Side-chain changes in a nanobody against a Thermotogae DUF503 protein

Target, a DUF503 domain-containing protein from Thermotogae (possibly a single domain of it): MRFGRLTITAKLHMISSLKMKRSLLKHVLSRLRKDYNISIIESGLHDSKDWTELTVSIVALASGQIDSIFESIERDVSTINGLEVVSGEKETW

Starting nanobody (VHH): QVQLVESGGGLVQAGGSLRLSCAASGFTLSDYDVYWYRQAPGKEREWVAAIDAEEGDAEYADSVKGRFTISRDNAKNTVYLQMNSLKPEDTAVYYCYVFGDDDYWGQGTQVTVSA

This is the structural model for those sequences.
Amino acid sequence: MRFGRLTITAKLHMISSLKMKRSLLKHVLSRLRKDYNISIIESGLHDSKDWTELTVSIVALASGQIDSIFESIERDVSTINGLEVVSGEKETW
Amino acid sequence: QVQLVESGGGLVQAGGSLRLSCAASGFTLSDYDVYWYRQAPGKEREWVAAIDAEEGDAEYADSVKGRFTISRDNAKNTVYLQMNSLKPEDTAVYYCYVFGDDDYWGQGTQVTVSA
Repeated sequence: MRFGRLTITAKLHMISSLKMKRSLLKHVLSRLRKDYNISIIESGLHDSKDWTELTVSIVALASGQIDSIFESIERDVSTINGLEVVSGEKETW
Repeated sequence: QVQLVESGGGLVQAGGSLRLSCAASGFTLSDYDVYWYRQAPGKEREWVAAIDAEEGDAEYADSVKGRFTISRDNAKNTVYLQMNSLKPEDTAVYYCYVFGDDDYWGQGTQVTVSA
């Protein structure tokens, strides 16, 4: 049994208000929760209209499963128009 | 069966106006954030305007603020971009993009502004 954490830092382009940021993130989080068996939140940078920090947690039987899921999540986030993934910090144990 | 269709592009002289439409079928557009993008030849696609799903709040790129107005008509399942005081620099293909449970791009409509 293994646990995983992924913390994504992303830049938001073309968002000119916190309200539009919240609307974008509402949809992003909804999609990820629907597509993956994970827990996810905006974990920081809440008052920035230009940046977001998202943190994912998961439990799986093997670290290879966690690695594969985190790779897919990073790819899905990076394909969202108006989001640029700058870093993804991973930890498994 | 999902479609986004832009219309209203064309040729116009500088200082003129155009109204672009983005009509949705197969889904309820009011559930989606709607964005207008444009792409000039040899340039990257750039954001122009956005209107959110819930309250219809609008945002604009600095280059079009005061000249362009985005609006939503939920009864017609359509979003509009009213473009006033057009400049040759506004010449581009204009794209409608929707973001919600899914995301969709329209095919684009050409806007050409002559000097």

The site on the target combines helical residues (Lys19, Met20, Ser23, Leu24, Lys26, His27, Val28, Arg31, Lys34, Thr79) with loop residues (Met14, Ser16, Ser17, Ile80, Asn81). Numbering is sequential along each chain and follows no antibody scheme. All structures and binding effects here are computed predictions, not experimental measurements.

Substitutions are always in the nanobody, and the residues they contact belong to the target. Each trial is built on and compared with the reference, the best design so far, which is initially the starting nanobody.

Trial 1. Tyr97 to Asn, in CDR3, replaces a ring that rests against the target's Asn81. The variant is predicted to bind much more weakly. The model cannot place it reliably, perhaps because the short amide leaves empty the space that the ring filled.

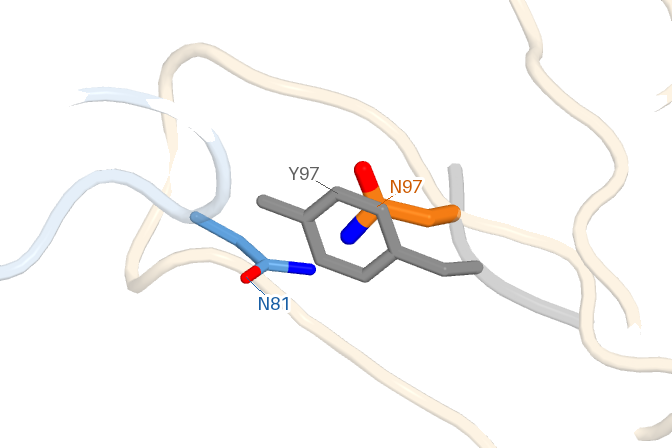
Tyr97 to Asn beside Asn81, with the old side chain gray, the new one orange and target residues blue. The close-ups each come from a single predicted structure, whose polar contacts are dashed; some don't hold up in repeat predictions, and the text doesn't count them.

Trial 2. Phe99 to Asp changes the CDR3 residue nestled among Leu24, His27, Val28, Arg31 and Ile80. The result is a large predicted loss. No dependable binding arrangement emerges. A carboxylate is costly to bury and probably cannot replace a phenyl ring in this largely nonpolar pocket.

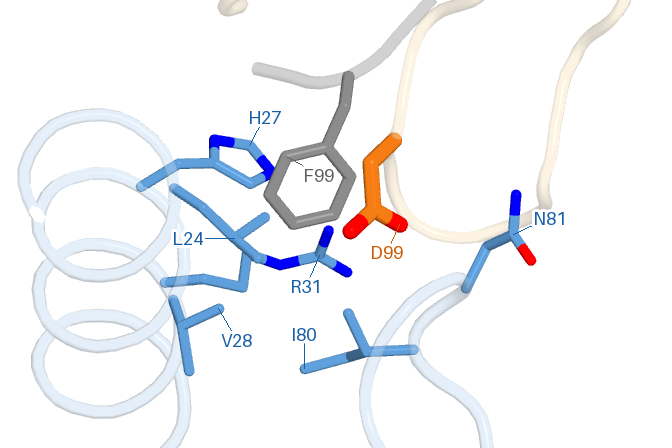
Phe99 to Asp with Leu24, His27, Val28, Arg31, Ile80 and Asn81.

Trial 3. Tyr35 to His alters a CDR1 residue that only grazes Ile15, Met20 and Leu24. This variant is a poorer predicted binder. Its placement is uncertain, and such light contacts hardly explain the loss, though a smaller, more polar ring may suit these nonpolar neighbors less.

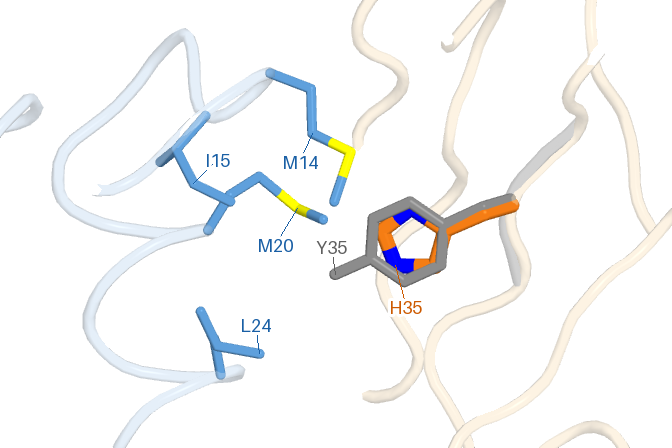
Tyr35 to His, overlaid on the reference pose, with Met14, Ile15, Met20 and Leu24.

Trial 4. Glu54 to Gly in CDR2 comes with Tyr97 to Val and Gly100 to Asp in CDR3. Glu54 forms a salt bridge with Lys26, Tyr97 lies against Asn81, and the Gly100 backbone hydrogen-bonds to Arg31. The combination is far inferior by the score. It has no reliable modelled position, and the loss cannot be assigned to any one substitution.

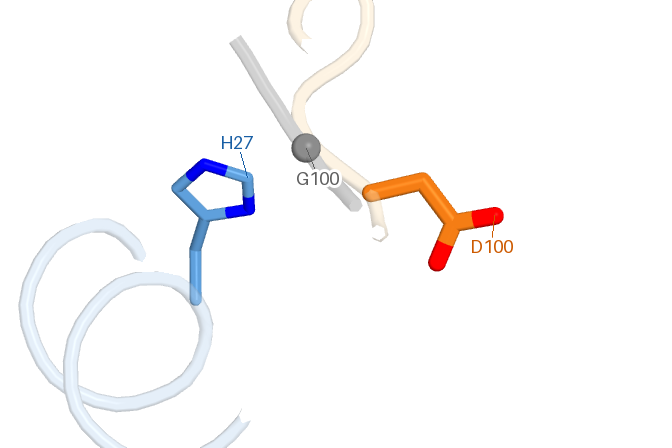
Gly100 to Asp near His27.

Trial 5. Asp52 to Glu and Glu59 to Asp, in CDR2, accompany Asp103 to Glu in CDR3. Asp52 and Glu59 both touch Met20, Glu59 also hydrogen-bonds to Ser16 and Ser17, and Asp103 pairs with Arg31. The variant is expected to be a stronger binder and, with all three substitutions, becomes the reference. Glu52 reaches Ser23 as well as Met20. Asp59 leaves Met20 but bonds to both serines, including the Ser17 backbone, while Glu103 keeps the salt bridge. Elsewhere, the nanobody's Asp33 meets Met20 and its Glu54 parts from Lys26. Charges are unchanged, so side-chain reach may matter, but no substitution can be credited alone.

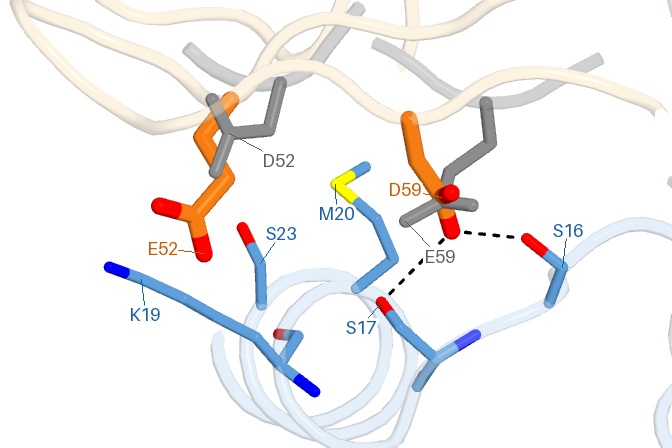
Glu59 to Asp and Asp52 to Glu with Ser16, Ser17, Lys19, Met20 and Ser23.

Trial 6. Glu52 to Tyr swaps the newly introduced acid, which lies against Met20 and Ser23, for an aromatic ring. A large predicted gain follows, and Tyr52 enters the reference. It keeps those contacts and adds Lys19, probably because a broad ring covers methionine and the hydrocarbon stem of lysine better than a carboxylate does. Other nanobody residues adjust: Trp47 meets Met20, Glu54 regains Lys26 and Glu103 settles against Asn81, while packing fades between Asp33 and Met20, Asp57 and Lys19, and Tyr97 and Asn81.

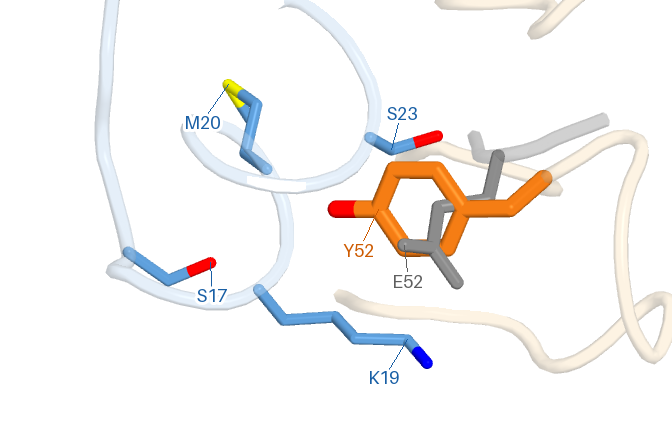
Glu52 to Tyr with Ser17, Lys19, Met20 and Ser23.

Trial 7. Ala53 to Val and Glu55 to Pro, in CDR2, join Glu103 to Tyr. Ala53 brushes His27 and Glu55 has no lasting partner, whereas Glu103 pairs with Arg31, lies against Asn81 and hydrogen-bonds to its backbone. This design is expected to be a much weaker binder. Val53 and Pro55 make no persistent contact, and Tyr103 retains only the packing against Asn81. The nanobody's Phe99 trades His27 and Val28 for Ile15, and its Asp59 loses Ser17. The missing salt bridge and a distorted CDR2 are both plausible causes.

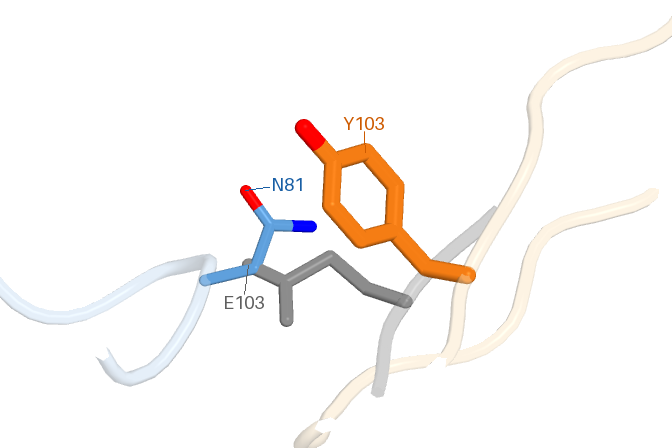
Glu103 to Tyr beside Asn81, with the old binder overlaid on the new pose.

Trial 8. Tyr52 to Met puts a flexible chain in place of the ring spanning Lys19, Met20 and Ser23. The variant is predicted to bind far more weakly. Met52 touches Met20 and Ser23 but misses Lys19, and the nanobody's Glu103 no longer rests against Asn81. Hydrophobicity alone seems insufficient here: of the residues tried, only tyrosine extends over the lysine.

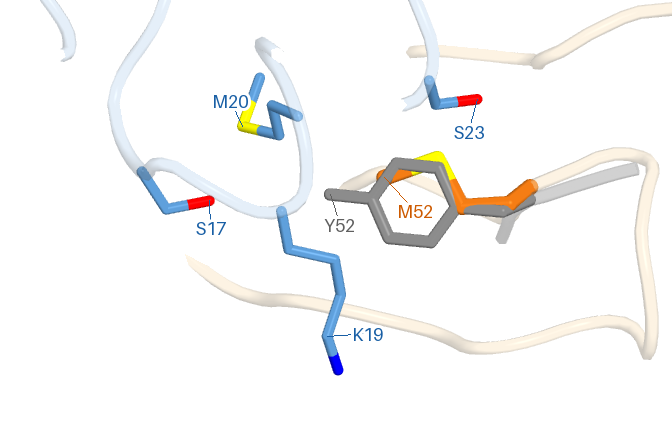
Tyr52 to Met with Ser17, Lys19, Met20 and Ser23.

Trial 9. Asp33 to Tyr (CDR1), Glu55 to Lys (CDR2) and Asp101 to Tyr (CDR3) are made together. Asp33 hydrogen-bonds to Ser23 and His27, Glu55 lacks a regular partner, and Asp101 pairs with Lys34 while its backbone bonds to Arg31. The predicted loss is large. The model finds no convincing complex. Removing acids opposite a basic surface may be responsible, though the individual effects are unresolved.

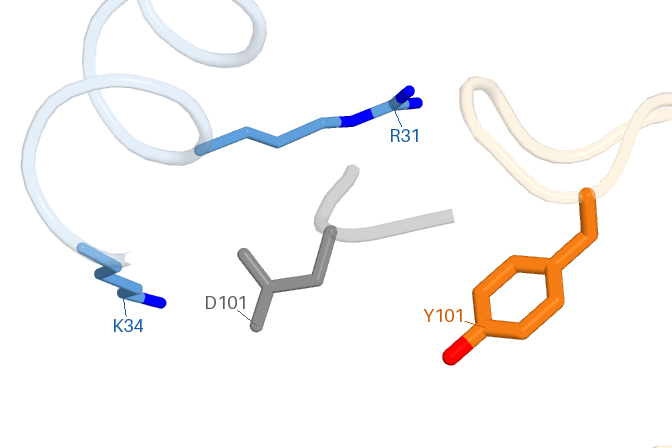
Asp101 to Tyr, overlaid on the reference pose, with Arg31 and Lys34.

Trial 10. Tyr97 to Val is now made alone, in a reference where the ring only skims Asn81. By the score, the variant is far inferior. It cannot be positioned with confidence. So faint a contact does not explain this, and the ring may also support the shape of CDR3.

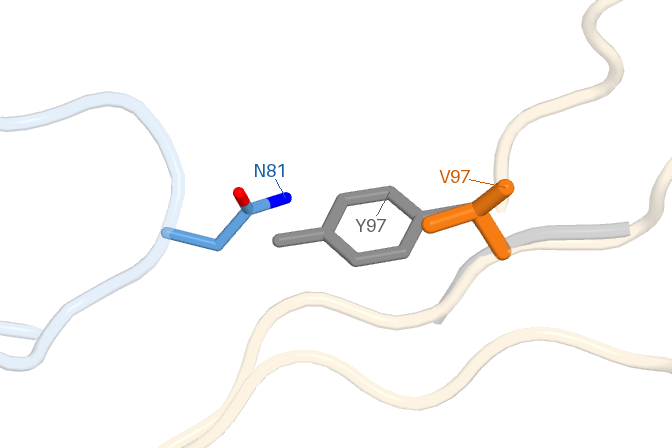
Tyr97 to Val, overlaid on the reference pose, beside Asn81.

Trial 11. Asp102 to Asn neutralizes a CDR3 residue whose backbone hydrogen-bonds to Arg31. Predicted binding is essentially unchanged, and the reference keeps Asp102. Asn102 makes only marginal contact with Arg31, suggesting that neither this charge nor this hydrogen bond contributes much.

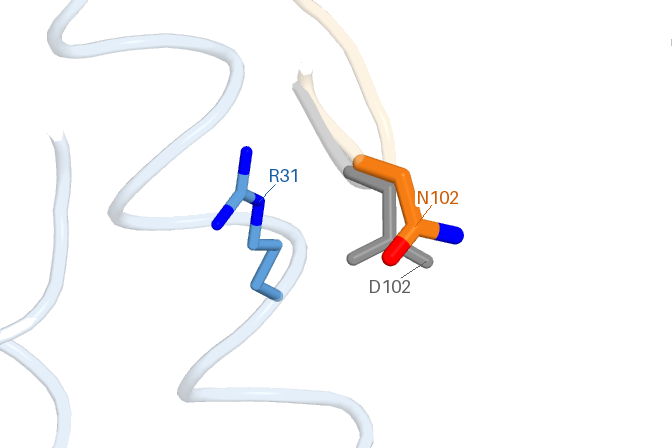
Asp102 to Asn beside Arg31.

Trial 12. Asp59 to Asn, Gly100 to Val and Asp101 to Met are combined. Asp59 hydrogen-bonds to Ser17, the backbones of Gly100 and Asp101 bond to Arg31, and Asp101 pairs with Lys34. The design is a much poorer predicted binder. Its docking is uncertain. Lost negative charge or crowding at position 100 could each contribute.

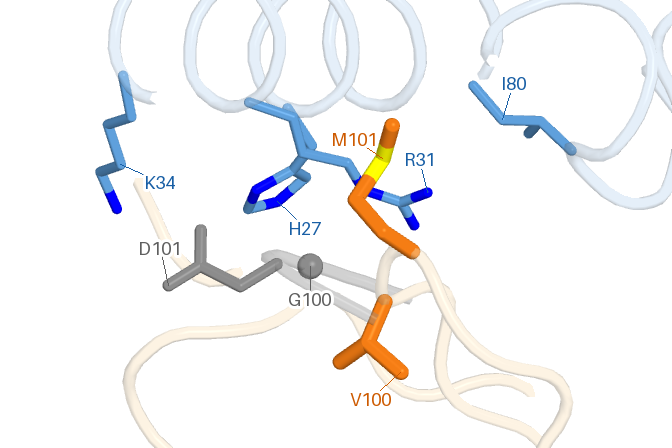
Asp101 to Met and Gly100 to Val, overlaid on the reference pose, with His27, Arg31, Lys34 and Ile80.

Trial 13. Asp59 to Phe exchanges the hydrogen-bond partner of Ser17 for a nonpolar ring. Predicted binding falls sharply. No trustworthy complex results, plausibly because phenylalanine adds bulk and offers no acceptor for the serine hydroxyl.

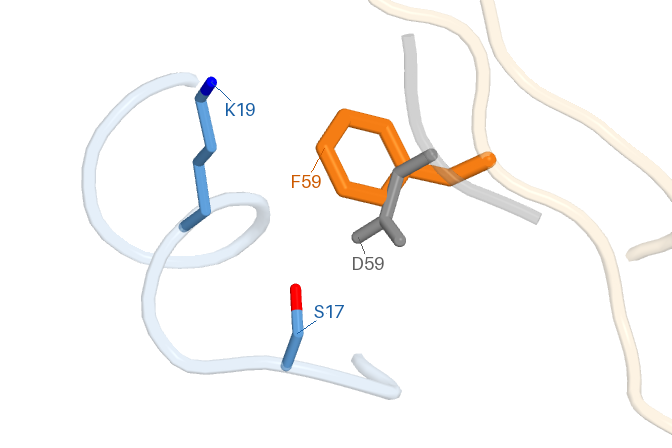
Asp59 to Phe with Ser17 and Lys19.

Trial 14. Tyr97 to Arg places a long, positive side chain where the ring lightly touches Asn81. The variant is expected to be a weaker binder. Arg97 hydrogen-bonds to the Asn81 backbone, and the nanobody's Glu103 gains a bond to Asn81. However, Glu103 and Asp102 lose their bonds to Arg31, and the nanobody's Trp105 leaves Met14. The new hydrogen bonds apparently do not repay those losses.

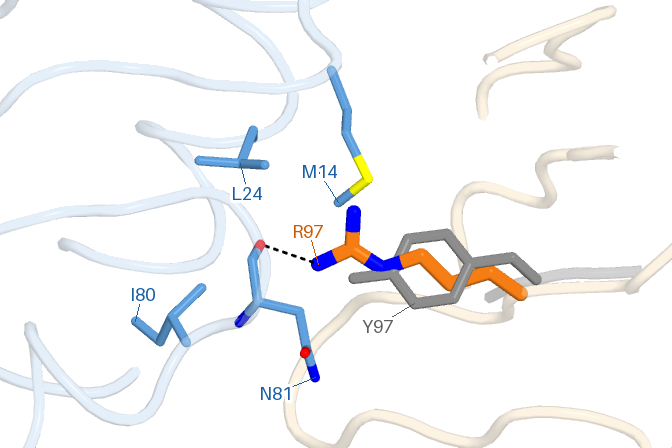
Tyr97 to Arg with Met14, Leu24, Ile80 and Asn81.

Trial 15. Gly100 to Lys adds a side chain where the backbone bonds to Arg31. This brings a large predicted loss. The model settles on no clear arrangement. Crowding near the target's His27, repulsion from Arg31 and a strained loop are all possible.

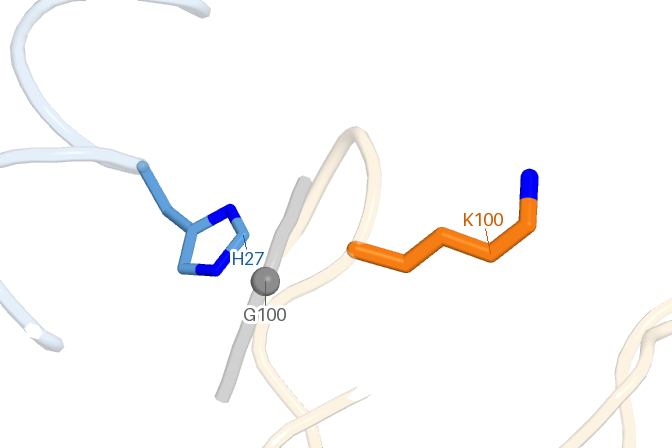
Gly100 to Lys near His27.

Trial 16. Asp33 to Leu, Asp101 to Lys and Glu103 to Arg replace three acids. Asp33 bonds to Ser23 and His27, Asp101 to Arg31 and Lys34, and Glu103 to Arg31 and Asn81. The variant is predicted to bind much more weakly. The nanobody shifts: Leu33 meets Met20, Lys101 bonds backbone to backbone with Asn81, and Arg103 lies against Thr79, bonding to the backbones of Ser78 and Thr79. Its Tyr97 gains packing with Asn81, but Asp59 loses Ser17, Phe99 loses His27 and Asp102 loses Arg31. The reversed charges may drive CDR3 away from the basic helix, though none is tested alone.

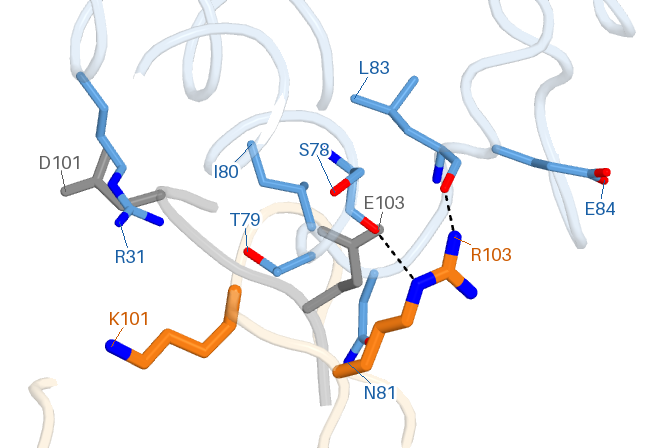
Glu103 to Arg and Asp101 to Lys, with the old binder overlaid on the new pose, among Arg31, Ser78, Thr79, Ile80 and Asn81.

Trial 17. Gly100 to Asn introduces a small, neutral side chain at the backbone contact with Arg31. This design is a far poorer predicted binder. Again the placement is unreliable. Since neutral asparagine fares badly as lysine does, the position probably needs glycine's small size or backbone freedom.

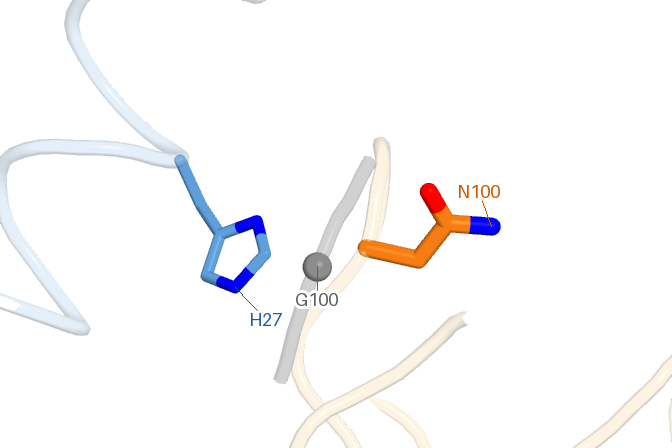
Gly100 to Asn near His27.

Trial 18. Asp59 to Glu lengthens the acid bonded to Ser17, restoring the starting residue. The variant is predicted to bind more tightly and becomes the reference. Glu59 keeps the hydrogen bond and also lies against Lys19, a reach that the extra methylene likely provides. Trial 5 may therefore have gained despite Asp59, although position 52 has changed since.

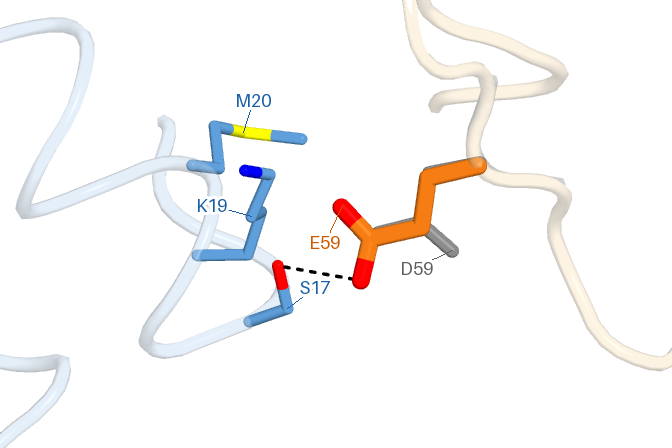
Asp59 to Glu with Ser17, Lys19 and Met20.

Trial 19. Tyr97 to Gln removes a ring that, in this reference, rests against Met14 and hydrogen-bonds to Asn81. The variant is inferior by the score. Gln97 holds no lasting contact with the target. Across this position's variants, the longer Gln and Arg lose less than Asn and Val, hinting that reach helps, but none matches tyrosine.

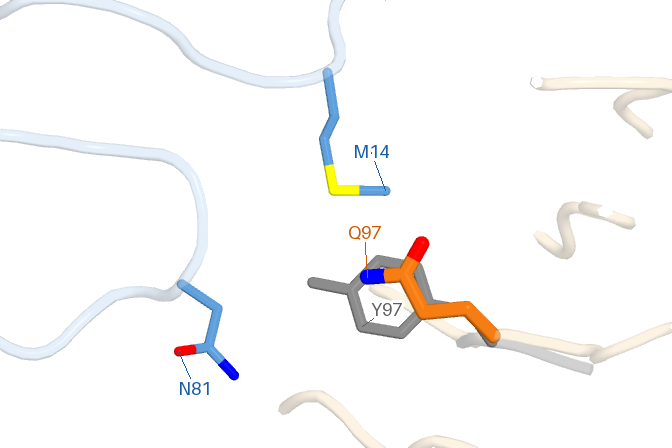
Tyr97 to Gln with Met14 and Asn81.

The best design is the reference from trial 18: QVQLVESGGGLVQAGGSLRLSCAASGFTLSDYDVYWYRQAPGKEREWVAAIYAEEGDAEYADSVKGRFTISRDNAKNTVYLQMNSLKPEDTAVYYCYVFGDDEYWGQGTQVTVSA

It differs from the start by Asp52 to Tyr and Asp103 to Glu, has a confidently modelled interface, and is expected to be a much stronger binder. The benefit of Glu103 is never isolated.

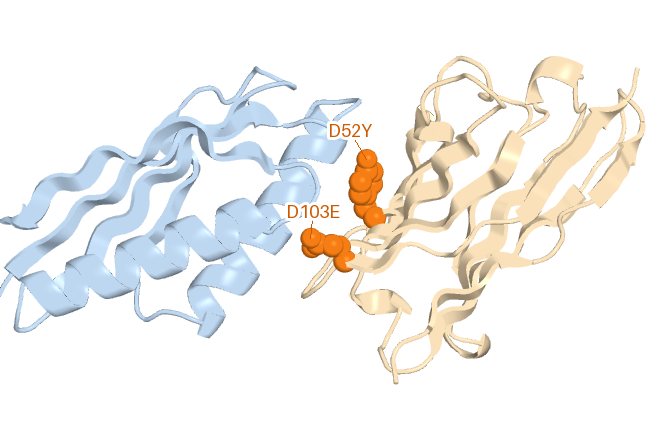
The final complex, with the target pale blue, the nanobody pale orange and side chains that differ from the start as orange spheres.

For this target, the predictions favor aromatic anchors bordered by acids. The binder's Phe99 fills the pocket formed by Leu24, His27, Val28, Arg31 and Ile80. Its Tyr52 covers Lys19, Met20 and Ser23, and its Tyr97 links Met14 and Asn81. Tyr35 and the framework's Tyr37, Trp47 and Trp105 add cover over the target's Met14 and Met20.

Around these rings, the predictions favor glutamate at binder position 59, reaching Ser17 and Lys19, and glycine at 100, with its backbone bonded to Arg31. The modelled salt bridges join binder Glu54 to Lys26, Asp57 to Lys19, Asp101 to Lys34 and Glu103 to Arg31, while Asp33 bonds to Ser23 and His27. Support for these acids comes from contacts and combined substitutions, so it is less direct. Position 102 tolerates asparagine.

The predictions disfavor replacing the rings at 35, 52, 97 and 99, adding a side chain at 100, putting a bulky nonpolar group at 59, and bringing positive charge into CDR3 opposite the target's basic helix.